Q: Which surface does this nanobody cover on its target, a TusA family sulfurtransferase from Haematospirillum?

Target sequence: MNVYKKDHFIDIAGEVCPFTFVKIKILLDKVERGSTVRVRLSGADSIKNVPASVRSEGHLILSCHPENIGDPYGPHILTIEKQ

Starting nanobody: DVQLQASGGGSVQAGGSLRLSCVASQNIFNFLLLGWYRQVPGSQRERVALITQVEISYAGSVEGRFTISRDNAKNSIYLQMNNLKPEDSAVYYCRALVSGNYWGQGTQVTVSS

A model of the two together, with the target as the first chain:
Amino acid sequence: MNVYKKDHFIDIAGEVCPFTFVKIKILLDKVERGSTVRVRLSGADSIKNVPASVRSEGHLILSCHPENIGDPYGPHILTIEKQ
Amino acid sequence: DVQLQASGGGSVQAGGSLRLSCVASQNIFNFLLLGWYRQVPGSQRERVALITQVEISYAGSVEGRFTISRDNAKNSIYLQMNNLKPEDSAVYYCRALVSGNYWGQGTQVTVSS
């Protein structure tokens, strides 16, 4: 049985704290429970701290990988399921 | 399209153990999420144990007693349930998230005091 999946995307690679997590939180508050949200983020601090903050808000972290395998320190795509 | 077949449920006395299995119709290596949920009549389905690409997590009520595992060669996940309590009685559903969200048919677990 195929299940309808809602996908959302936000690019915050150009953002600085505190706007990084704030923008993600605003989006997560708007989407339906069970929705998948993909976040493009950059910088070692954001890549470490944004997943931790999203997890502490009660959402599931599904994956976090470099956008480009050949650029392991570049932008990452964080995939979240809204709870 | 992914099909999931859950099995391993049954009746057991409190303190007992059961092992649930869930077999997927395709390779599970790159799935975003695999896991177990449970539901009692009149309540919403609740998370029990999940494997994502970054972590394994458990509901607080089962942590230390339940263990989720996977076997990619068999396209399967398992839930080892130890020290079972009457409040663990429920229908247990396996779940997979790939491009879409897929559920098994459920397997009944009944724990008598």
């Amino acid at each position: 049985m195929n299940v309808y999946k809602k996908d959302h995307f936000i690019d915050i690679a150009g953002e600085v704290c505190p706007f990084t997590f704030v923008k993600i939180k605003i989006l997560l508050d708007k989407v339906e429970r069970g929705s998948t949200v993909r976040v493009r983020l950059s910088g070692a601090d954001s890549i470490k701290n944004v997943p931790a903050s999203v997890r502490s808000e009660g959402h599931l972290i599904l994956s976090c990988h470099p956008e480009n395998i050949g650029d392991p320190y570049g932008p990452h795509i964080l995939t979240i399921e809204k709870q | 399209d992914v099909q999931l077949q859950a099995s391993g449920g049954g009746s057991v006395q409190a303190g007992g153990s059961l092992r649930l299995s869930c077999v997927a119709s395709q390779n599970i290596f790159n799935f975003l999420l695999l896991g177990w949920y449970r539901q009692v009549p009149g309540s919403q389905r609740e998370r029990v144990a999940l494997i994502t690409q970054v972590e394994i997590s458990y509901a607080g009520s089962v942590e230390g007693r339940f263990t989720i595992s996977r076997d990619n060669a068999k396209n399967s996940i398992y839930l080892q349930m130890n020290n079972l309590k009457p409040e663990d009685s429920a229908v247990y559903y396996c779940r997979a998230l790939v491009s879409g969200n897929y559920w098994g048919q459920g397997t009944q677990v009944t724990v008598s005091s």

A: It covers a strand running from target L60 through S63, with nearby H65, helix residue R55 and strand residue E81. The binder's CDR2 lies along that strand, while CDR1 and CDR3 meet at target L62. Numbering is sequential along each chain, with no antibody scheme. All structures and binding outcomes here are computed; none is measured.

Q: Each round mutates the running best, initially the starting nanobody. What happens to affinity with L50F and N101S?

A: Predicted affinity falls. In CDR2, F50 rests against target L60 as leucine did. In CDR3, N101 only grazed target V3, and serine makes no lasting contact. Binder Q53 also loses its hydrogen bond to target H65. Neither mutation can be blamed alone.

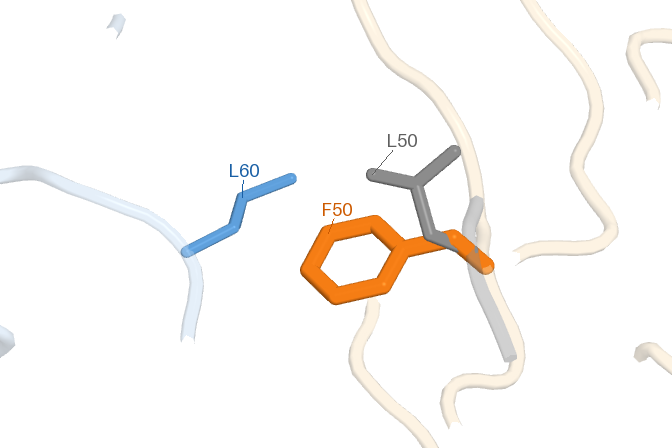
L50F beside target L60, with the old side chain gray, the new one orange and target residues blue. The close-ups each come from a single predicted structure, whose polar contacts are dashed; the description keeps to bonds found in a majority of the models.

Q: Would L33W with E55W be worth keeping?

A: No, predicted binding declines sharply. L33 in CDR1 lay against target L62, and E55 in CDR2 formed a salt bridge with target R55. The variant cannot be placed reliably; added bulk and lost charge are both plausible causes.

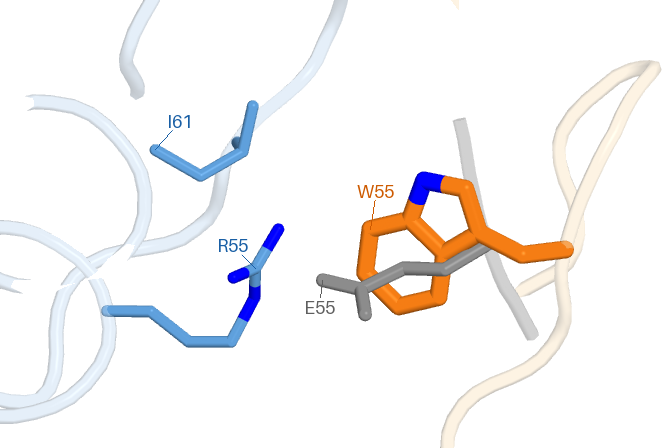
E55W overlaid on the earlier pose, with target R55 and I61.

Q: Does G100P improve or worsen binding?

A: It worsens predicted binding greatly, leaving no dependable pose. G100 in CDR3 only brushed target V3, so contacts explain little. Proline may forbid a loop shape that glycine allows.

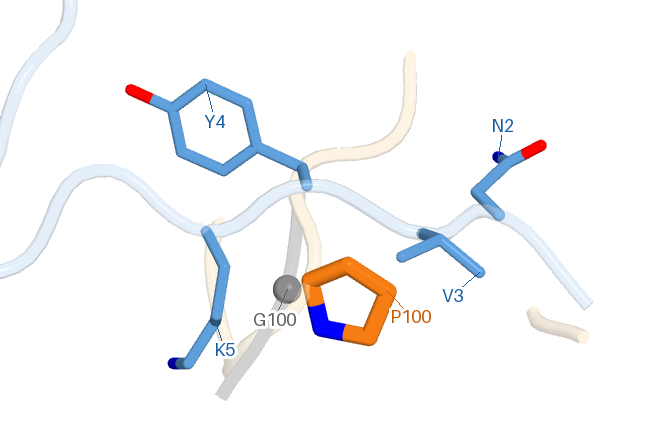
G100P near target N2, V3, Y4 and K5.

Q: Would T52V and R95K hurt how the binder sticks?

A: Yes, they are predicted to hurt badly, and the binding position becomes uncertain. T52 in CDR2 hydrogen-bonded to the backbone of target I61 and touched L62; R95 in CDR3 paired with target E81. Valine lacks threonine's hydroxyl and lysine is shorter than arginine, so either could matter.

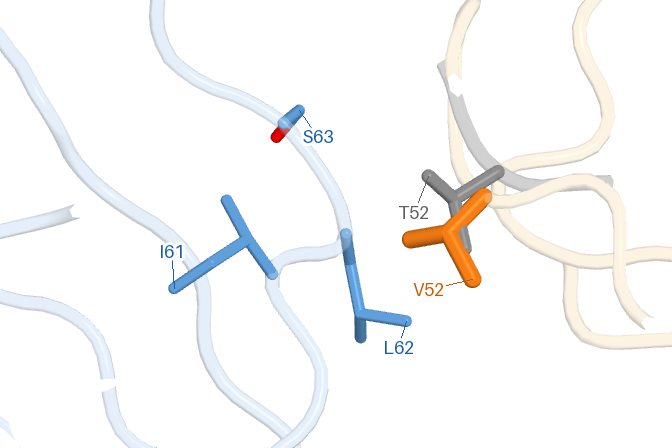
T52V overlaid on the earlier pose, with target I61, L62 and S63.

Q: Would E55V count as affinity maturation?

A: No, it erodes predicted affinity. Glutamate lay against target R55 and paired with its charge. Valine only skims target R55, L60 and I61, apparently offering little in place of the salt bridge.

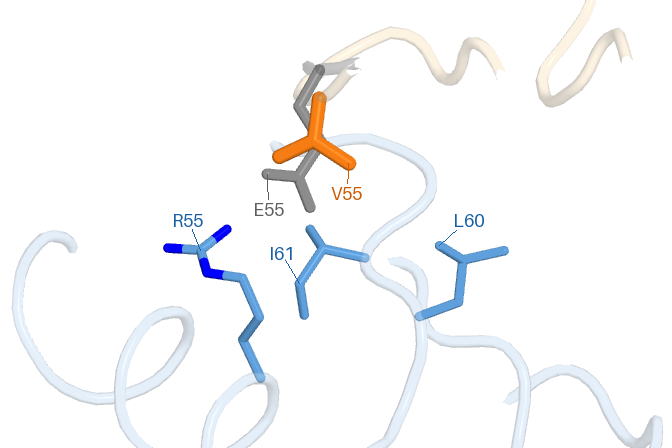
E55V with target R55, L60 and I61.

Q: Would you expect L32Q with T52V to destabilise the complex?

A: Yes, it is predicted to be much less stable, with no trustworthy pose. L32 in CDR1 gave target L62 a nonpolar partner, and glutamine is polar. T52 again loses the hydroxyl that presumably bonds to the target backbone. The effects cannot be separated.

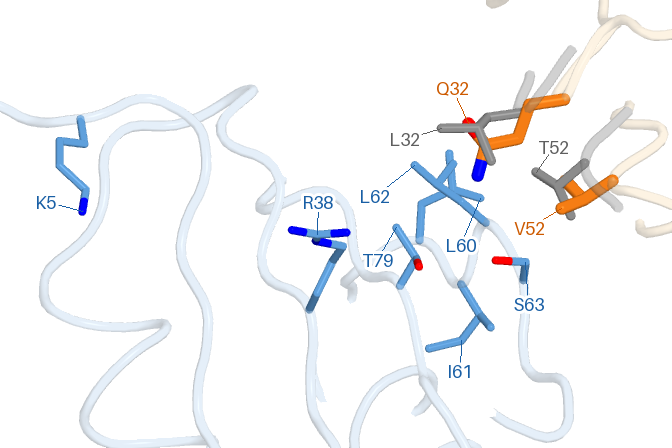
T52V and L32Q near target R38, I61, L62 and S63.

Q: How does affinity respond to R95S and N101D?

A: Computed affinity drops steeply, and no clear pose emerges. Serine cannot reproduce R95's salt bridge with target E81. Aspartate replaces a residue that barely reached target V3 and may also bring unwelcome negative charge near E81.

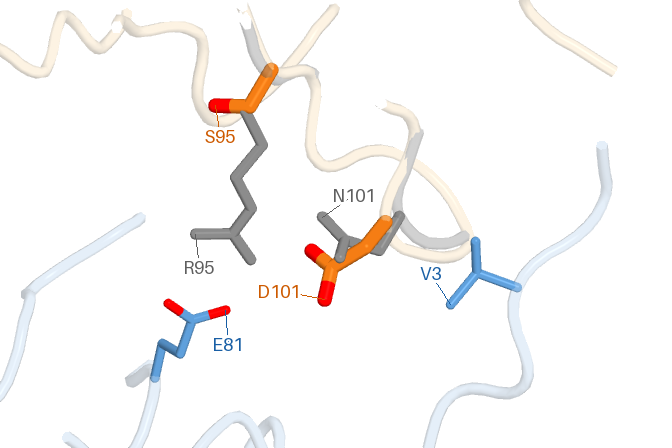
N101D and R95S overlaid on the earlier pose, with target V3 and E81.

Q: Are Q53V and Y102H worth adopting?

A: No, modelled binding declines a great deal. In CDR2, V53 keeps glutamine's backbone-to-backbone hydrogen bond with target L62 and its contact with S63, but loses the hydrogen bond to H65. In CDR3, H102 gives up tyrosine's faint touch on target N2. These modest losses do not fully explain so large a drop.

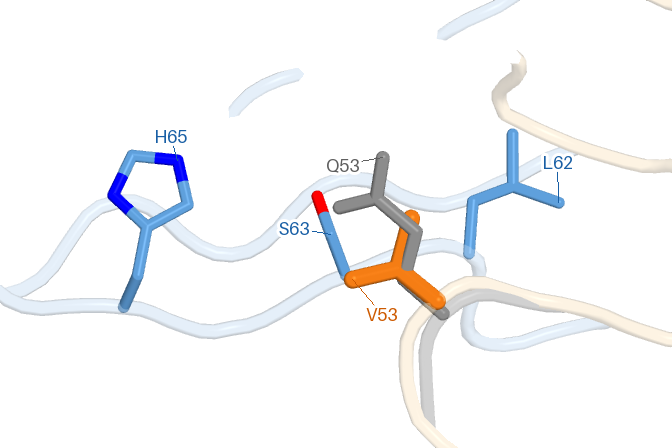
Q53V with target L62, S63 and H65.

Q: Is binding better or worse with R95D?

A: Far worse in the prediction, with no reliable placement. This lone mutation turns the positive partner of target E81 negative, probably trading attraction for repulsion.

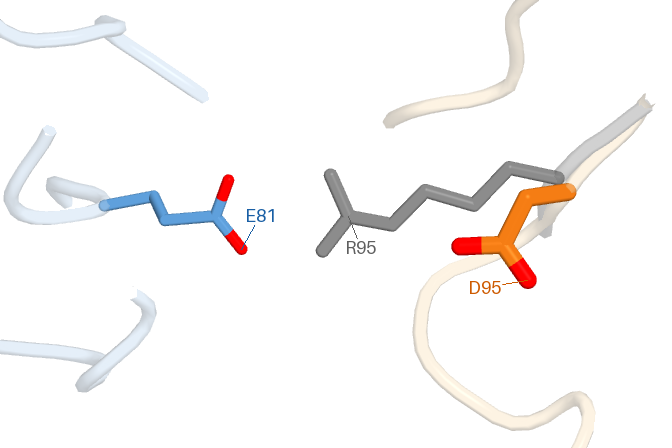
R95D overlaid on the earlier pose, with target E81.

Q: Would L32P and T52S harm binding?

A: Yes, severe harm is predicted, and the pose is unresolved. Proline removes the leucine lying on target L62 and may distort CDR1. Serine keeps a hydroxyl that could reach the target's I61 backbone, but lacks threonine's methyl group. Either could contribute.

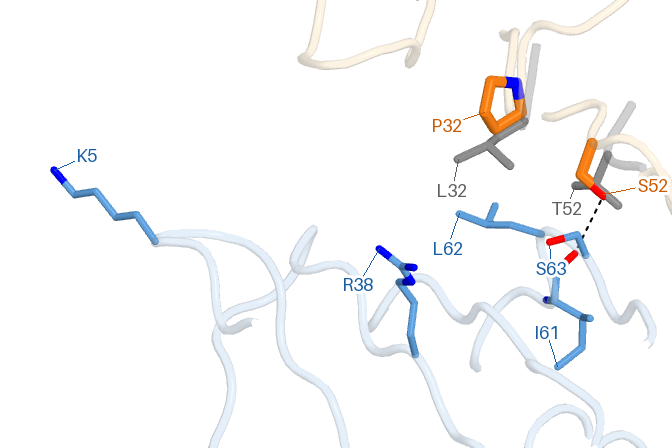
T52S and L32P near target R38, I61, L62 and S63.

Q: Does E55F mature affinity?

A: No, predicted affinity erodes. The ring settles against target I61, but the salt bridge to target R55 goes, as does binder Q53's hydrogen bond to target H65. Nonpolar contact alone seems too little compensation.

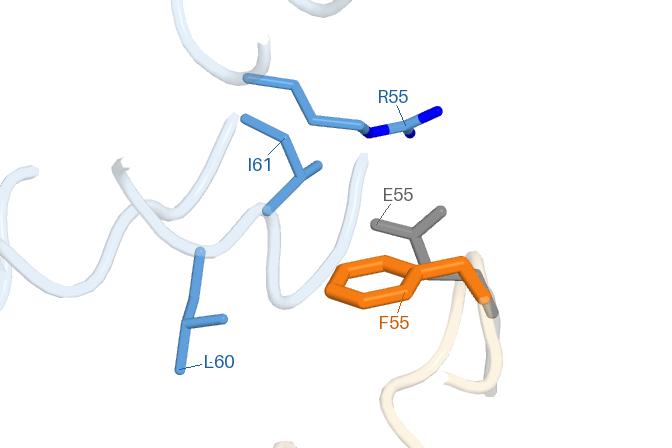
E55F with target R55, L60 and I61.

Q: Would L50F with N101E destabilise the complex?

A: Yes, the model points to a less stable complex. F50 keeps leucine's contact with target L60. E101, where asparagine grazed target V3, sits near the like charge of target E81 and may be repelled. Both pairs containing L50F fare worse, though it is never tested alone.

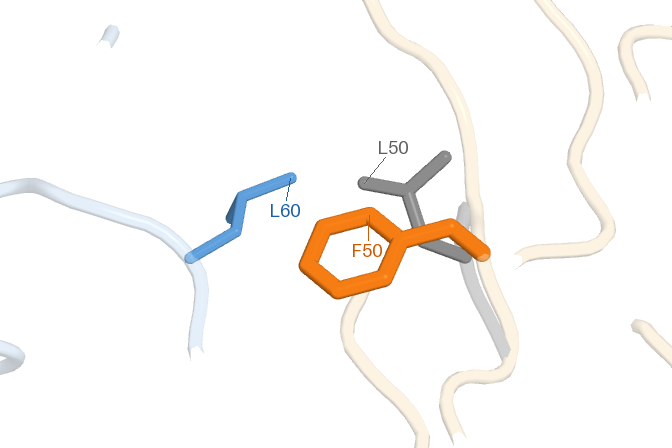
L50F beside target L60.

Q: What does L32I do to affinity?

A: Predicted affinity falls a long way, with no credible pose. Isoleucine is as nonpolar as leucine but branches closer to the backbone, which suggests that the fit against target L62, or the shape of CDR1, is exacting.

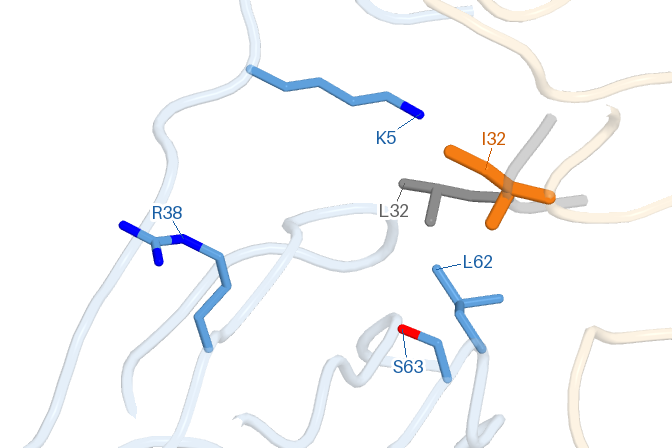
L32I near target K5, R38, L62 and S63.

Q: Would L97K be worth keeping?

A: Yes, predicted binding improves. In CDR3, lysine preserves leucine's contact with target L62 and adds a salt bridge to target E81, while the binder shifts its pose. A long carbon chain with a charged tip seems to suit this nonpolar spot beside an acid. This becomes the running best.

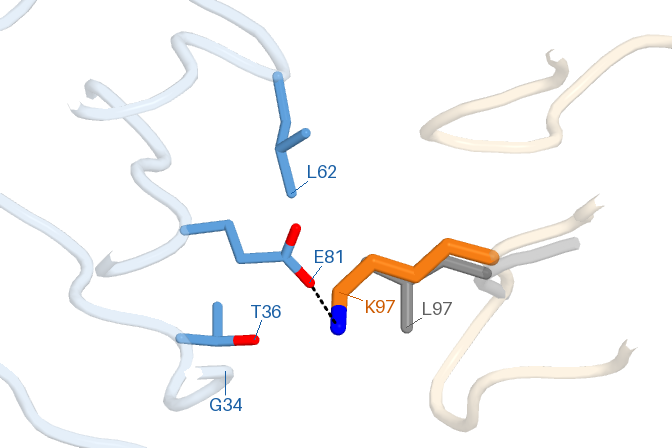
L97K with target G34, T36, L62 and E81.

Q: Do N30D and E55Y improve or worsen that design?

A: They improve predicted binding, and both are carried forward. CDR1 position 30 has no lasting target contact before or after. Y55 gives up glutamate's salt bridge but lies against target R55 and I61 and hydrogen-bonds to the I61 backbone. Binder framework residue R47 also gains a hydrogen bond to target Q83. The contacts point to tyrosine, although the pairing leaves the credit uncertain.

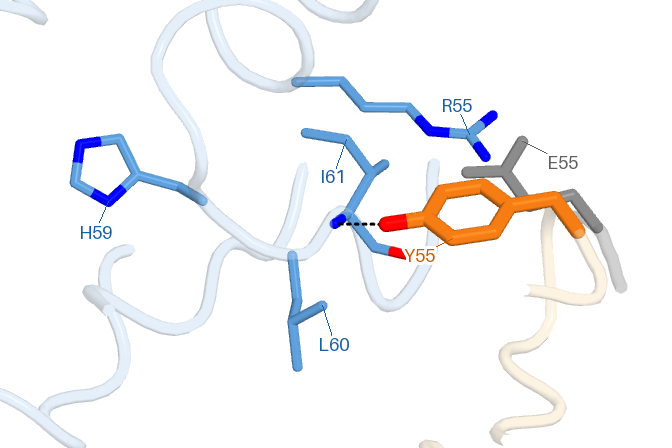
E55Y with target R55, H59, L60 and I61.

Q: Would Y55M hurt binding?

A: Yes, it is predicted to hurt greatly, so tyrosine stays. Methionine still touches target R55 and I61, but the backbone hydrogen bond disappears. Together with valine and phenylalanine earlier, this suggests that position 55 needs a polar interaction as well as packing.

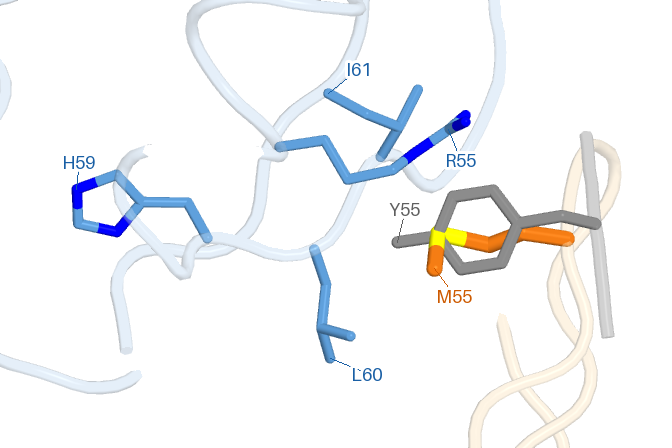
Y55M with target R55, H59, L60 and I61.

Q: Would L50V with S57D be an affinity-maturing change?

A: Yes, it matures predicted affinity and becomes the running best. The smaller V50 still meets target L60, which binder R47 now touches too. In CDR2, S57 barely reached target R55, whereas aspartate forms a salt bridge with it, plausibly restoring the pairing E55 once supplied. The gain comes despite K97 losing its bridge to target E81, and neither mutation is isolated.

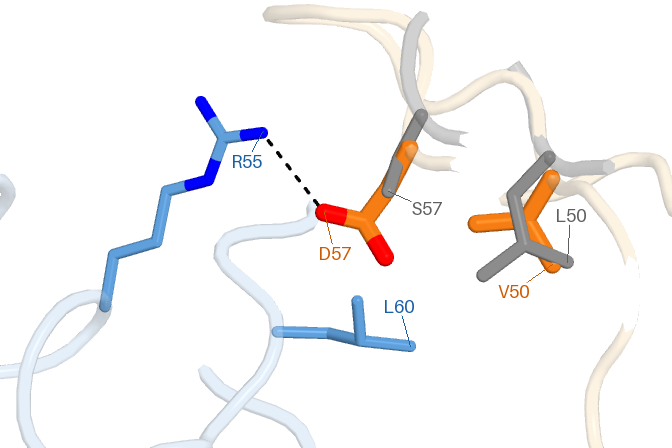
L50V and S57D with target R55 and L60.

Q: Which design is best overall?

A: That one, carrying N30D, L50V, E55Y, S57D and L97K. Its predicted binding is far better than the starting nanobody's, and its interface is modelled with confidence.

Final nanobody: DVQLQASGGGSVQAGGSLRLSCVASQNIFDFLLLGWYRQVPGSQRERVAVITQVYIDYAGSVEGRFTISRDNAKNSIYLQMNNLKPEDSAVYYCRAKVSGNYWGQGTQVTVSS

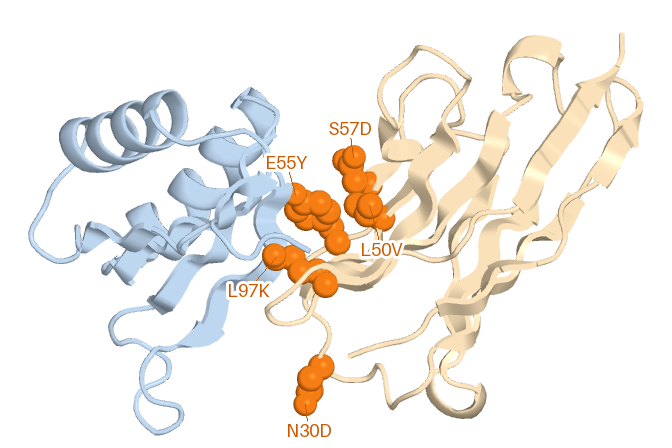
The final complex, target pale blue and binder pale orange, with side chains that differ from the start as orange spheres.

Q: What does this target want from a binder?

A: The predictions favor nonpolar cover for the target's exposed leucines, bordered by hydrogen bonds and complementary charges. Target L62 takes binder L32, L33 and the carbon chain of K97, whose tip ends up hydrogen-bonded to target T36. Target L60 takes V50 and R47, which also bonds to target Q83.

Along the strand, they favor binder groups that satisfy the target's backbone: T52 and Y55 bond to I61, and the main chain of Q53 to L62, while V54 rests on I61 and S63. Tyrosine at 55 combines that bonding with packing. Target R55 suits an acid, here D57, and target E81 a base, here R95.

The predictions argue against negative charge near target E81, purely nonpolar side chains at binder 55, proline at 100, and even the conservative swap to isoleucine at 32. Replacements at 33, 52 and 53, and phenylalanine at 50, fare poorly only in pairs, so those warnings are less certain.